# Substitutions in a minibinder against a GK1464-like protein

The target is a GK1464-like domain-containing protein from Bacillaceae.

Target sequence: MENVSIDQIMNDLQESFRPLMDKYDIDDIGTFEEEGQDQHYYVGYTVRKDGRVYMVHMPFTKNADGQLSLARQEWTVETDDPTDEDLGGFPTIDAVFEHLFK

Starting minibinder sequence: MSKEKREKLEKLEELYELMEKKYLKTGNSKIINKFKLFATYLTQYKNAEEEKEWRFILDQLIFYAKRFVRFMRKEENPDIELINKLEEVLYEIQ

A model of the two together, with the target as the first chain:
Amino acid sequence: MENVSIDQIMNDLQESFRPLMDKYDIDDIGTFEEEGQDQHYYVGYTVRKDGRVYMVHMPFTKNADGQLSLARQEWTVETDDPTDEDLGGFPTIDAVFEHLFK
Amino acid sequence: MSKEKREKLEKLEELYELMEKKYLKTGNSKIINKFKLFATYLTQYKNAEEEKEWRFILDQLIFYAKRFVRFMRKEENPDIELINKLEEVLYEIQ
Repeated sequence: MENVSIDQIMNDLQESFRPLMDKYDIDDIGTFEEEGQDQHYYVGYTVRKDGRVYMVHMPFTKNADGQLSLARQEWTVETDDPTDEDLGGFPTIDAVFEHLFK
Repeated sequence: MSKEKREKLEKLEELYELMEKKYLKTGNSKIINKFKLFATYLTQYKNAEEEKEWRFILDQLIFYAKRFVRFMRKEENPDIELINKLEEVLYEIQ
């Protein structure tokens, strides 16, 4: 598990914007980050498709030097529909979008 | 600022005030985190100059407010009156 800066993670996510939008017909995509109070740091995408908004992210932890390391190789999904449960267990971002959109 | 952007901002600021009432008295980290995200992105909304940009930020703000309400509903004794006010404003924004 490698330690990286948040800036590098965000750059990597941004490089994937156009390929992901094209592959899955996503209407809008952006990055987000959320610093949790329990030492978890969540990084990922906010996407809009067909009138719905999804937030998909991976969990990180900070090491003693303040760098981030991946806590798990798992993408999770939050939706804005209060009746839907959050989803998890996706090993890749493609697995997420194939489940949600294909 | 366009008329539509200004009208949405008025509703977003109303949401902010309602959310802040809960934020100031809660120790629920999930609620606190969503309020902080909402506050950050509200500033970005105000500063956005392009229509596509502020429309996307608007989607993010609505998302955070809906998650905020969802976490309020899961509390042992949820403040239903405040939740209803929040949902009314959310309905009006959309």

All structures and outcomes here come from computer predictions of the binding interface, and none is measured.

1. The first substitution is K52R, in helix 3 of the starting design, our initial template. The lysine has no steady contact with the target. Predicted binding is essentially unchanged, so the template keeps K52. The arginine forms a salt bridge with target D28, but this charge pair apparently adds little.

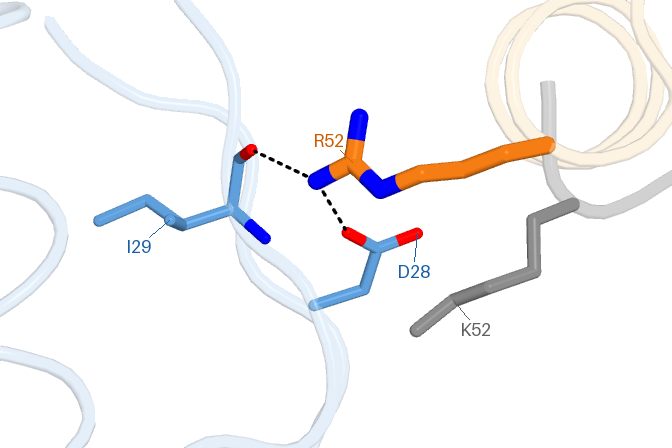
K52R near target D28 and I29, with the old side chain in gray, the new one in orange and target residues in blue. Each close-up shows one of several predicted models, with close polar atoms joined by dashes; the text counts only contacts that most of the models share.

2. R67S replaces a helix 3 arginine that rests against target E78 and forms salt bridges with E78 and D86. The result is a large predicted loss. The model finds no reliable binding arrangement, plausibly because a short, neutral serine can neither reach these acidic side chains nor balance their charge.

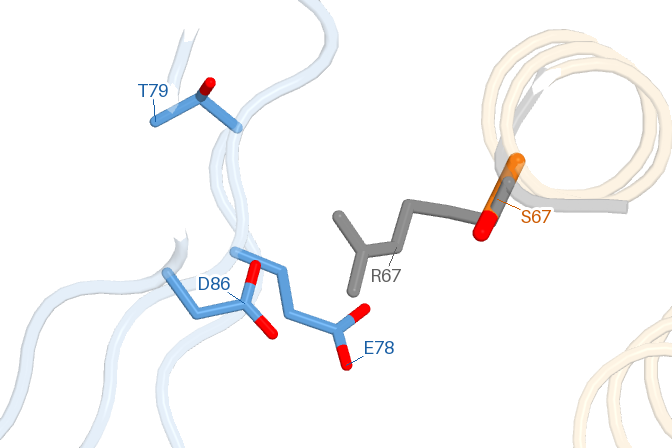
R67S with target E78, T79 and D86.

3. F63W enlarges a helix 3 ring that lies against target V53, Y54, M55, E78, T79 and D80. By the model, this variant is less likely to bind. Its placement is too uncertain to read contacts from, though tryptophan's double ring may fit poorly in the space phenylalanine occupies.

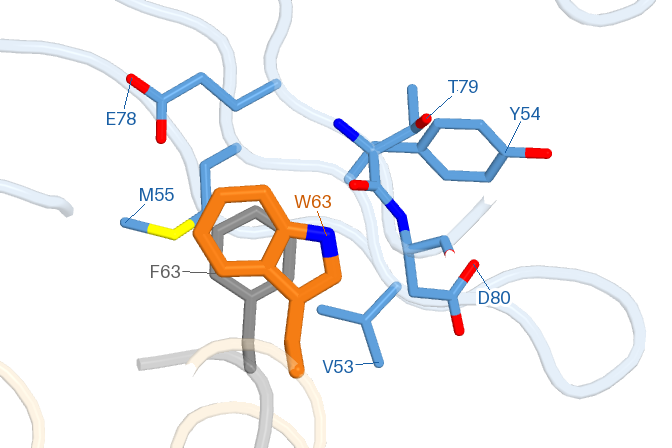
F63W among target V53 to M55 and E78 to D80.

4. In helix 2, S29W changes a small serine that touches target Q37. This brings a predicted gain, and the variant becomes the template. The tryptophan also touches Q37, probably covering more of it with its broad ring. Elsewhere, binder N33 now meets target E34 and binder Y41 hydrogen bonds to the backbone of target T31, while binder F56 and F63 lose touch with target G30 and Y54, respectively.

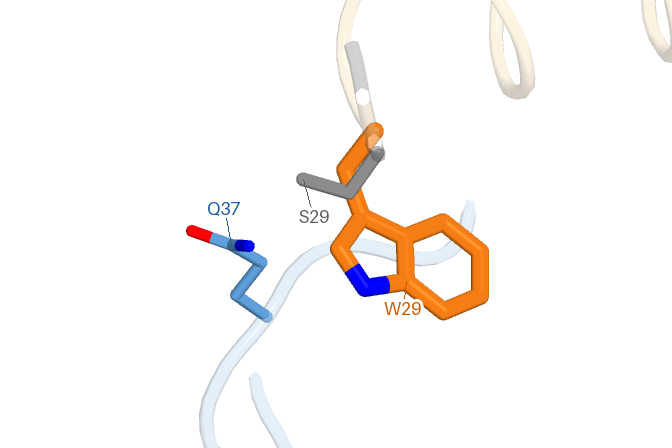
S29W beside target Q37.

5. F63H alters the ring that, in the new template, contacts target V53, M55 and E78 to D80. The substitution is computed to be strongly unfavorable. Histidine keeps M55, E78 and T79 and adds a hydrogen bond to E78, but gives up V53 and D80. Binder Y41 and R67 also lose hydrogen bonds to the target backbone. The new polar bond seems a poor exchange for the packing of a larger, nonpolar ring.

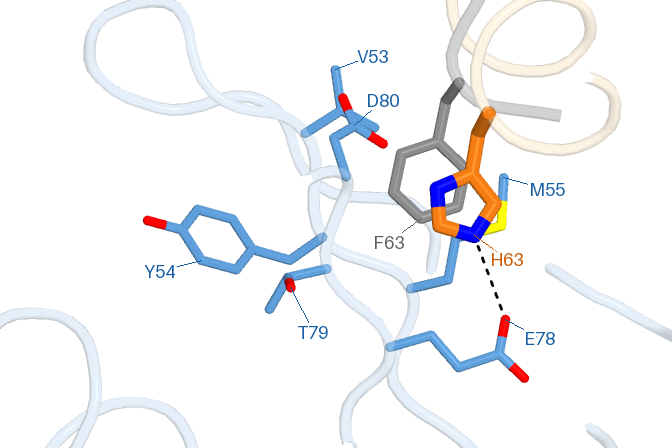
F63H with target V53 to M55 and E78 to D80.

6. F63Q puts a flexible amide in place of the same phenylalanine, which spans target V53, M55 and E78 to D80. The model rates the design much less likely to bind and cannot settle on a position for it. Glutamine is presumably a poor partner for the target's nonpolar valine and methionine.

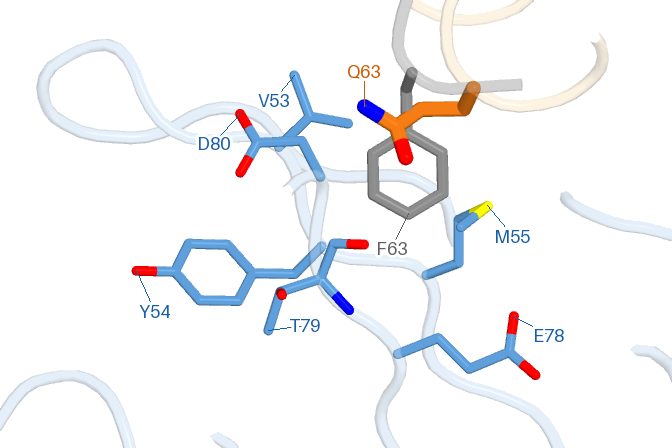
F63Q and the surrounding target residues, including V53, M55 and E78.

7. With F63N, a shorter amide replaces the ring lying on target V53, M55 and their neighbors. A large predicted loss follows. No dependable structure emerges, but asparagine probably leaves much of this patch uncovered while placing a polar group next to hydrophobic side chains.

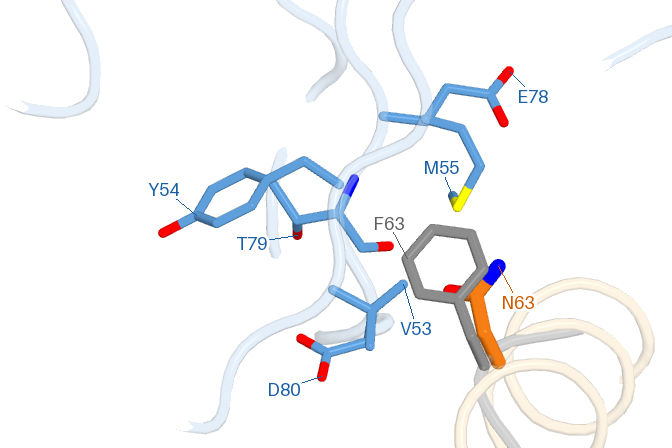
F63N facing target V53 to M55 and E78 to D80.

8. F56Q changes another helix 3 phenylalanine, which sits against target D28, I29, T46 and R48. The change is computed to be unfavorable. Glutamine touches only D28, to which it hydrogen bonds. Binder Q60 also slips off target T46, and binder Y41 and R67 lose their bonds to the target backbone. Broad coverage of these strands appears to be worth more than a local hydrogen bond.

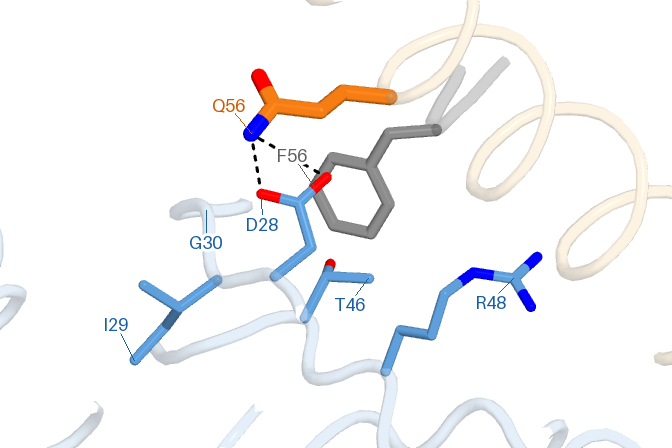
F56Q with target D28, I29, G30, T46 and R48.

9. F56Y adds a hydroxyl to the ring that covers target D28, I29, T46 and R48. The predicted loss is large, and the binder can no longer be placed with confidence. One possible reason is that the hydroxyl, fixed at the tip of a rigid ring, has neither room nor a suitable partner.

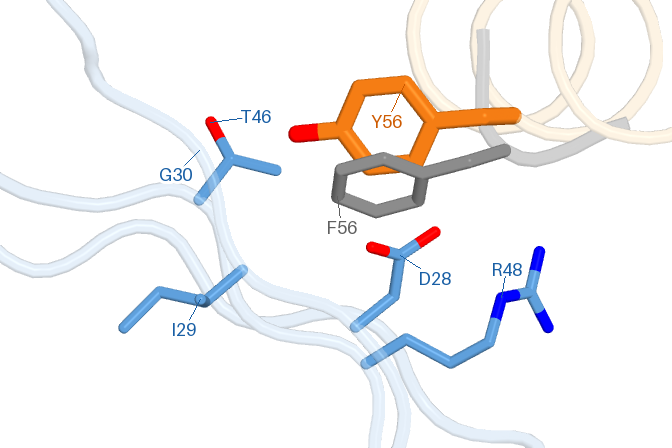
F56Y beside target D28 to G30, T46 and R48.

10. F56S trades the same ring, and its contacts with target D28, I29, T46 and R48, for a small polar side chain. By the model, binding becomes far less likely. The predicted complex is too uncertain to interpret, although serine is probably too short to supply the packing that phenylalanine provides.

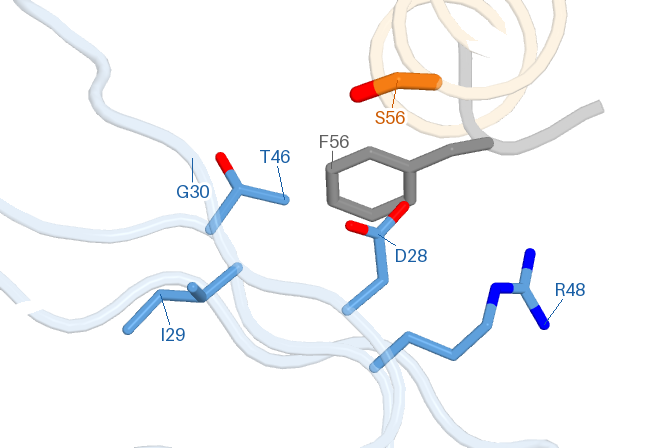
F56S opposite target D28 to G30, T46 and R48.

11. F63I substitutes a branched hydrophobic residue for the phenylalanine on target V53, M55 and E78 to D80. This is computed to be highly unfavorable, with no trustworthy binding geometry. Hydrophobicity alone seems insufficient here, as isoleucine lacks the reach and flat face of the ring.

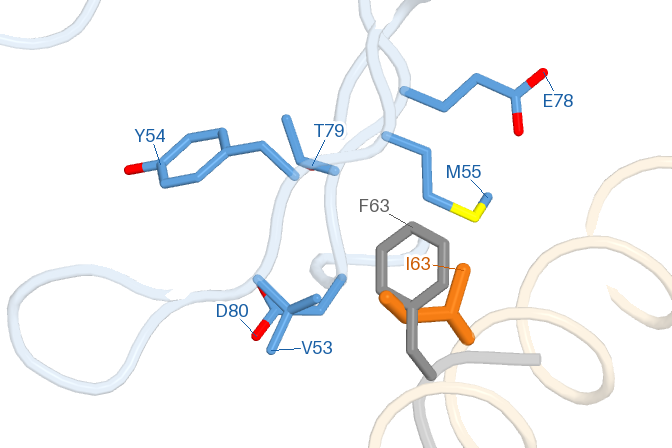
F63I among target V53 to M55 and E78 to D80.

12. Farther along helix 3, R70M replaces an arginine that hydrogen bonds to the backbone of target loop residues D81 and D84. The predicted effect is neutral, and the template retains R70. Methionine leans on target P82 instead, so nonpolar contact with the proline may roughly make up for the lost bonds.

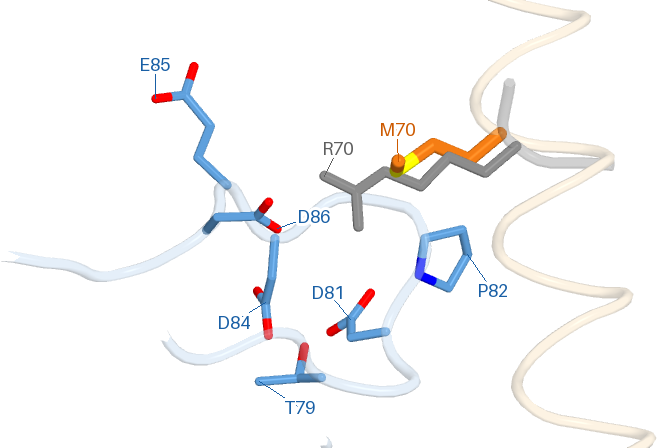
R70M near target T79, D81, P82 and D84 to D86.

13. F56R brings a positive charge to the position where phenylalanine meets target D28, I29, T46 and R48. The outcome is a predicted loss. Arginine only grazes target D28, I29 and G30, making no salt bridge. Binder Q60 gains a hydrogen bond to target T46, while binder Y41 loses its bond to target T31. A nearby acid apparently does not make a charged chain a good substitute for the ring.

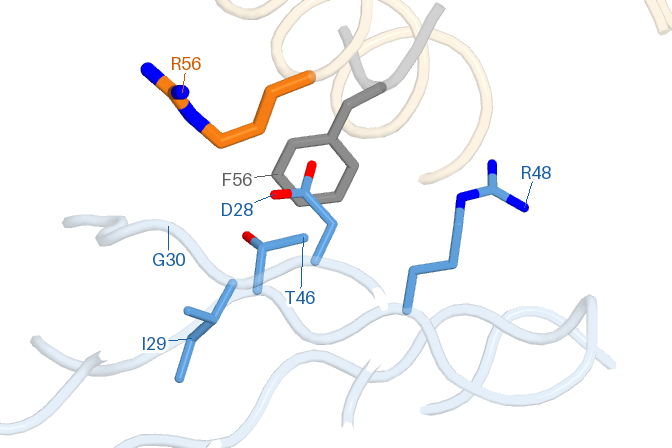
F56R with target D28 to G30, T46 and R48.

14. F63Y places a hydroxyl on the ring that contacts target V53, M55 and E78 to D80. The variant is much less likely to bind, according to the model. With no reliable structure, the cause is uncertain, but the hydroxyl may crowd the target or become buried without a hydrogen bond.

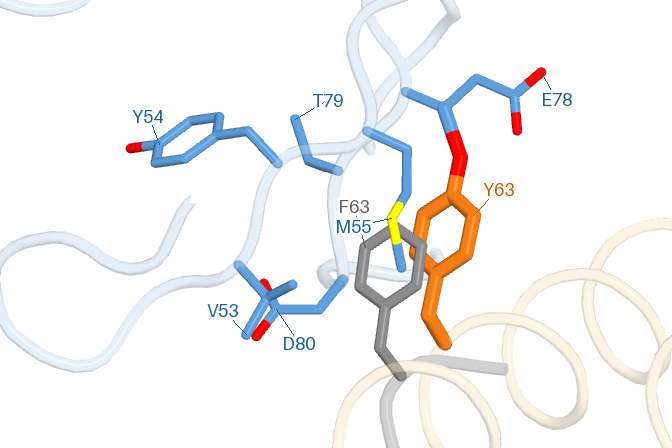
F63Y beside target V53 to M55 and E78 to D80.

15. Back in helix 2, N33G removes the side chain of an asparagine that touches target E34 and hydrogen bonds to the backbone of E35. The predicted gain is large, and G33 joins W29 in the template. Glycine itself only brushes those two residues, but its neighbors do more. Binder W29 extends onto target G36, binder K34 makes a backbone hydrogen bond with target E34, and binder K36 forms a salt bridge with target E35. Removing the side chain likely lets the helix settle closer to this strand.

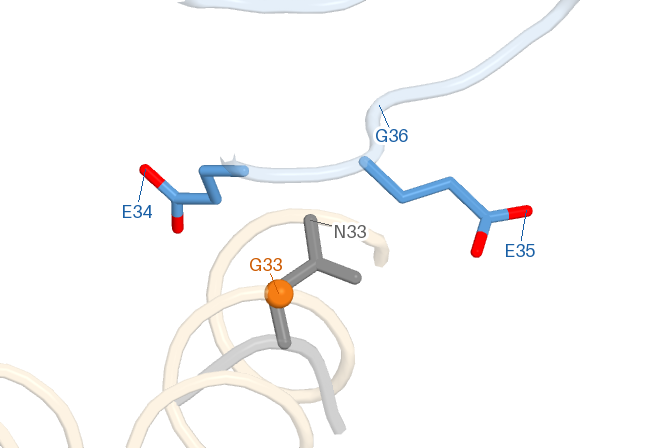
N33G opposite target E34, E35 and G36.

16. Y64L changes a helix 3 tyrosine that hydrogen bonds to target T46 and rests on target M55. The substitution is computed to be favorable and is carried into the template. Leucine keeps the M55 contact, while target T46 now packs with binder F56 and hydrogen bonds to binder Q60. The smaller residue may give these neighbors room, apparently outweighing the loss of binder K34's backbone bond and of a contact between binder F63 and target Y54.

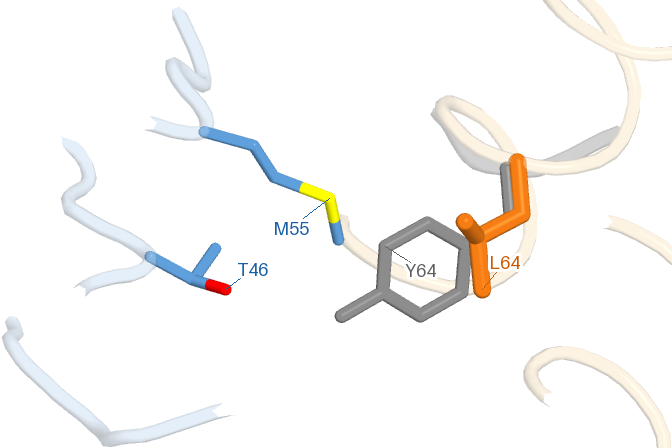
Y64L with target T46 and M55.

17. K34R exchanges one positive residue for another in helix 2, where the lysine lies along target E34 and forms salt bridges with E34 and E78. The model finds the variant less likely to bind, so K34 stays. Arginine keeps both bridges and adds a backbone hydrogen bond with target E34, but no longer packs against it. Binder K36 loses its bridge to target E35, and binder Q60 its bond to target T46, suggesting that the bulkier group disturbs the surrounding fit.

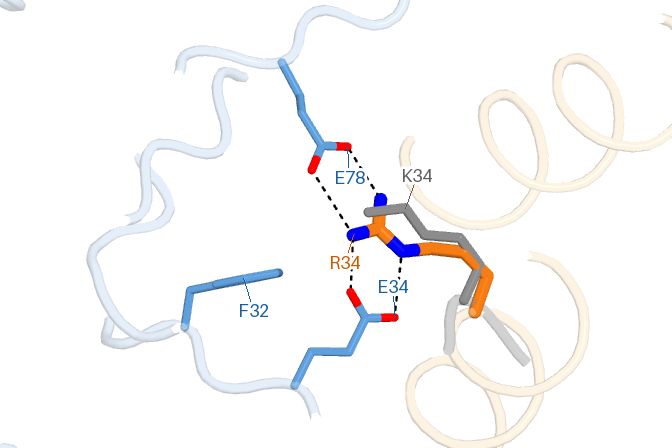
K34R near target F32, E34 and E78.

18. W29H puts a smaller ring in place of the helix 2 tryptophan that stretches across target E35, G36 and Q37. This gives a predicted loss, leaving the template unchanged. Histidine reaches only Q37. Binder K34 loses its packing on target E34 and its bridge to E78, while binder R67 gains a bridge to target E34 but stops packing on E78. The larger ring probably helps hold helix 2 in position.

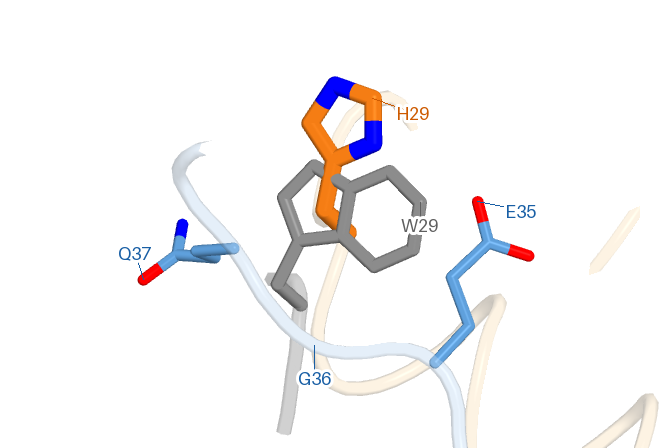
W29H beside target E35, G36 and Q37.

The best design carries S29W, N33G and Y64L. Its interface is confidently predicted, and by the model it is far more likely to bind than the starting design.

Final sequence: MSKEKREKLEKLEELYELMEKKYLKTGNWKIIGKFKLFATYLTQYKNAEEEKEWRFILDQLIFLAKRFVRFMRKEENPDIELINKLEEVLYEIQ

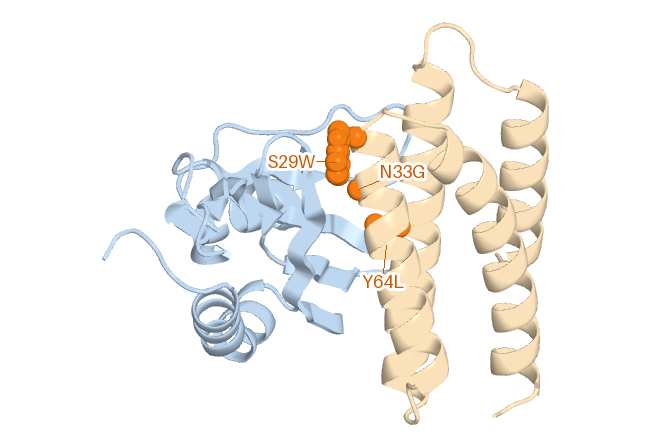
The final complex, with the target in pale blue, the binder in pale orange and the side chains that differ from the start as orange spheres.

Against this target, the predictions favor two phenylalanines on binder helix 3. F56 covers target D28, I29, T46 and R48, and F63 covers target V53, M55 and E78 to D80. Every replacement tried at either position is computed to be unfavorable, and even tyrosine brings a large predicted loss at both. Next to them, leucine is preferred over tyrosine at binder position 64, against target M55.

On helix 2, the model favors a close fit to the target strand from E34 to Q37, with a broad tryptophan at binder position 29 and glycine at 33. The smaller residues tried at 29 fare worse, as does asparagine at 33 despite its hydrogen bond.

Around these contacts, the favored design meets the target's acidic surface with positive charge. Binder R67 pairs with target E78 and D86, and binder K34, preferred over arginine, with target E34 and E78. Binder K36, K66 and D59 bridge to target E35, D80 and R48, respectively, though no trial tests them. Binder positions 52 and 70 look more tolerant, accepting arginine and methionine, respectively. Overall, the predictions argue against shortening R67 to serine or giving up a well-packed ring to gain a hydrogen bond or a charge.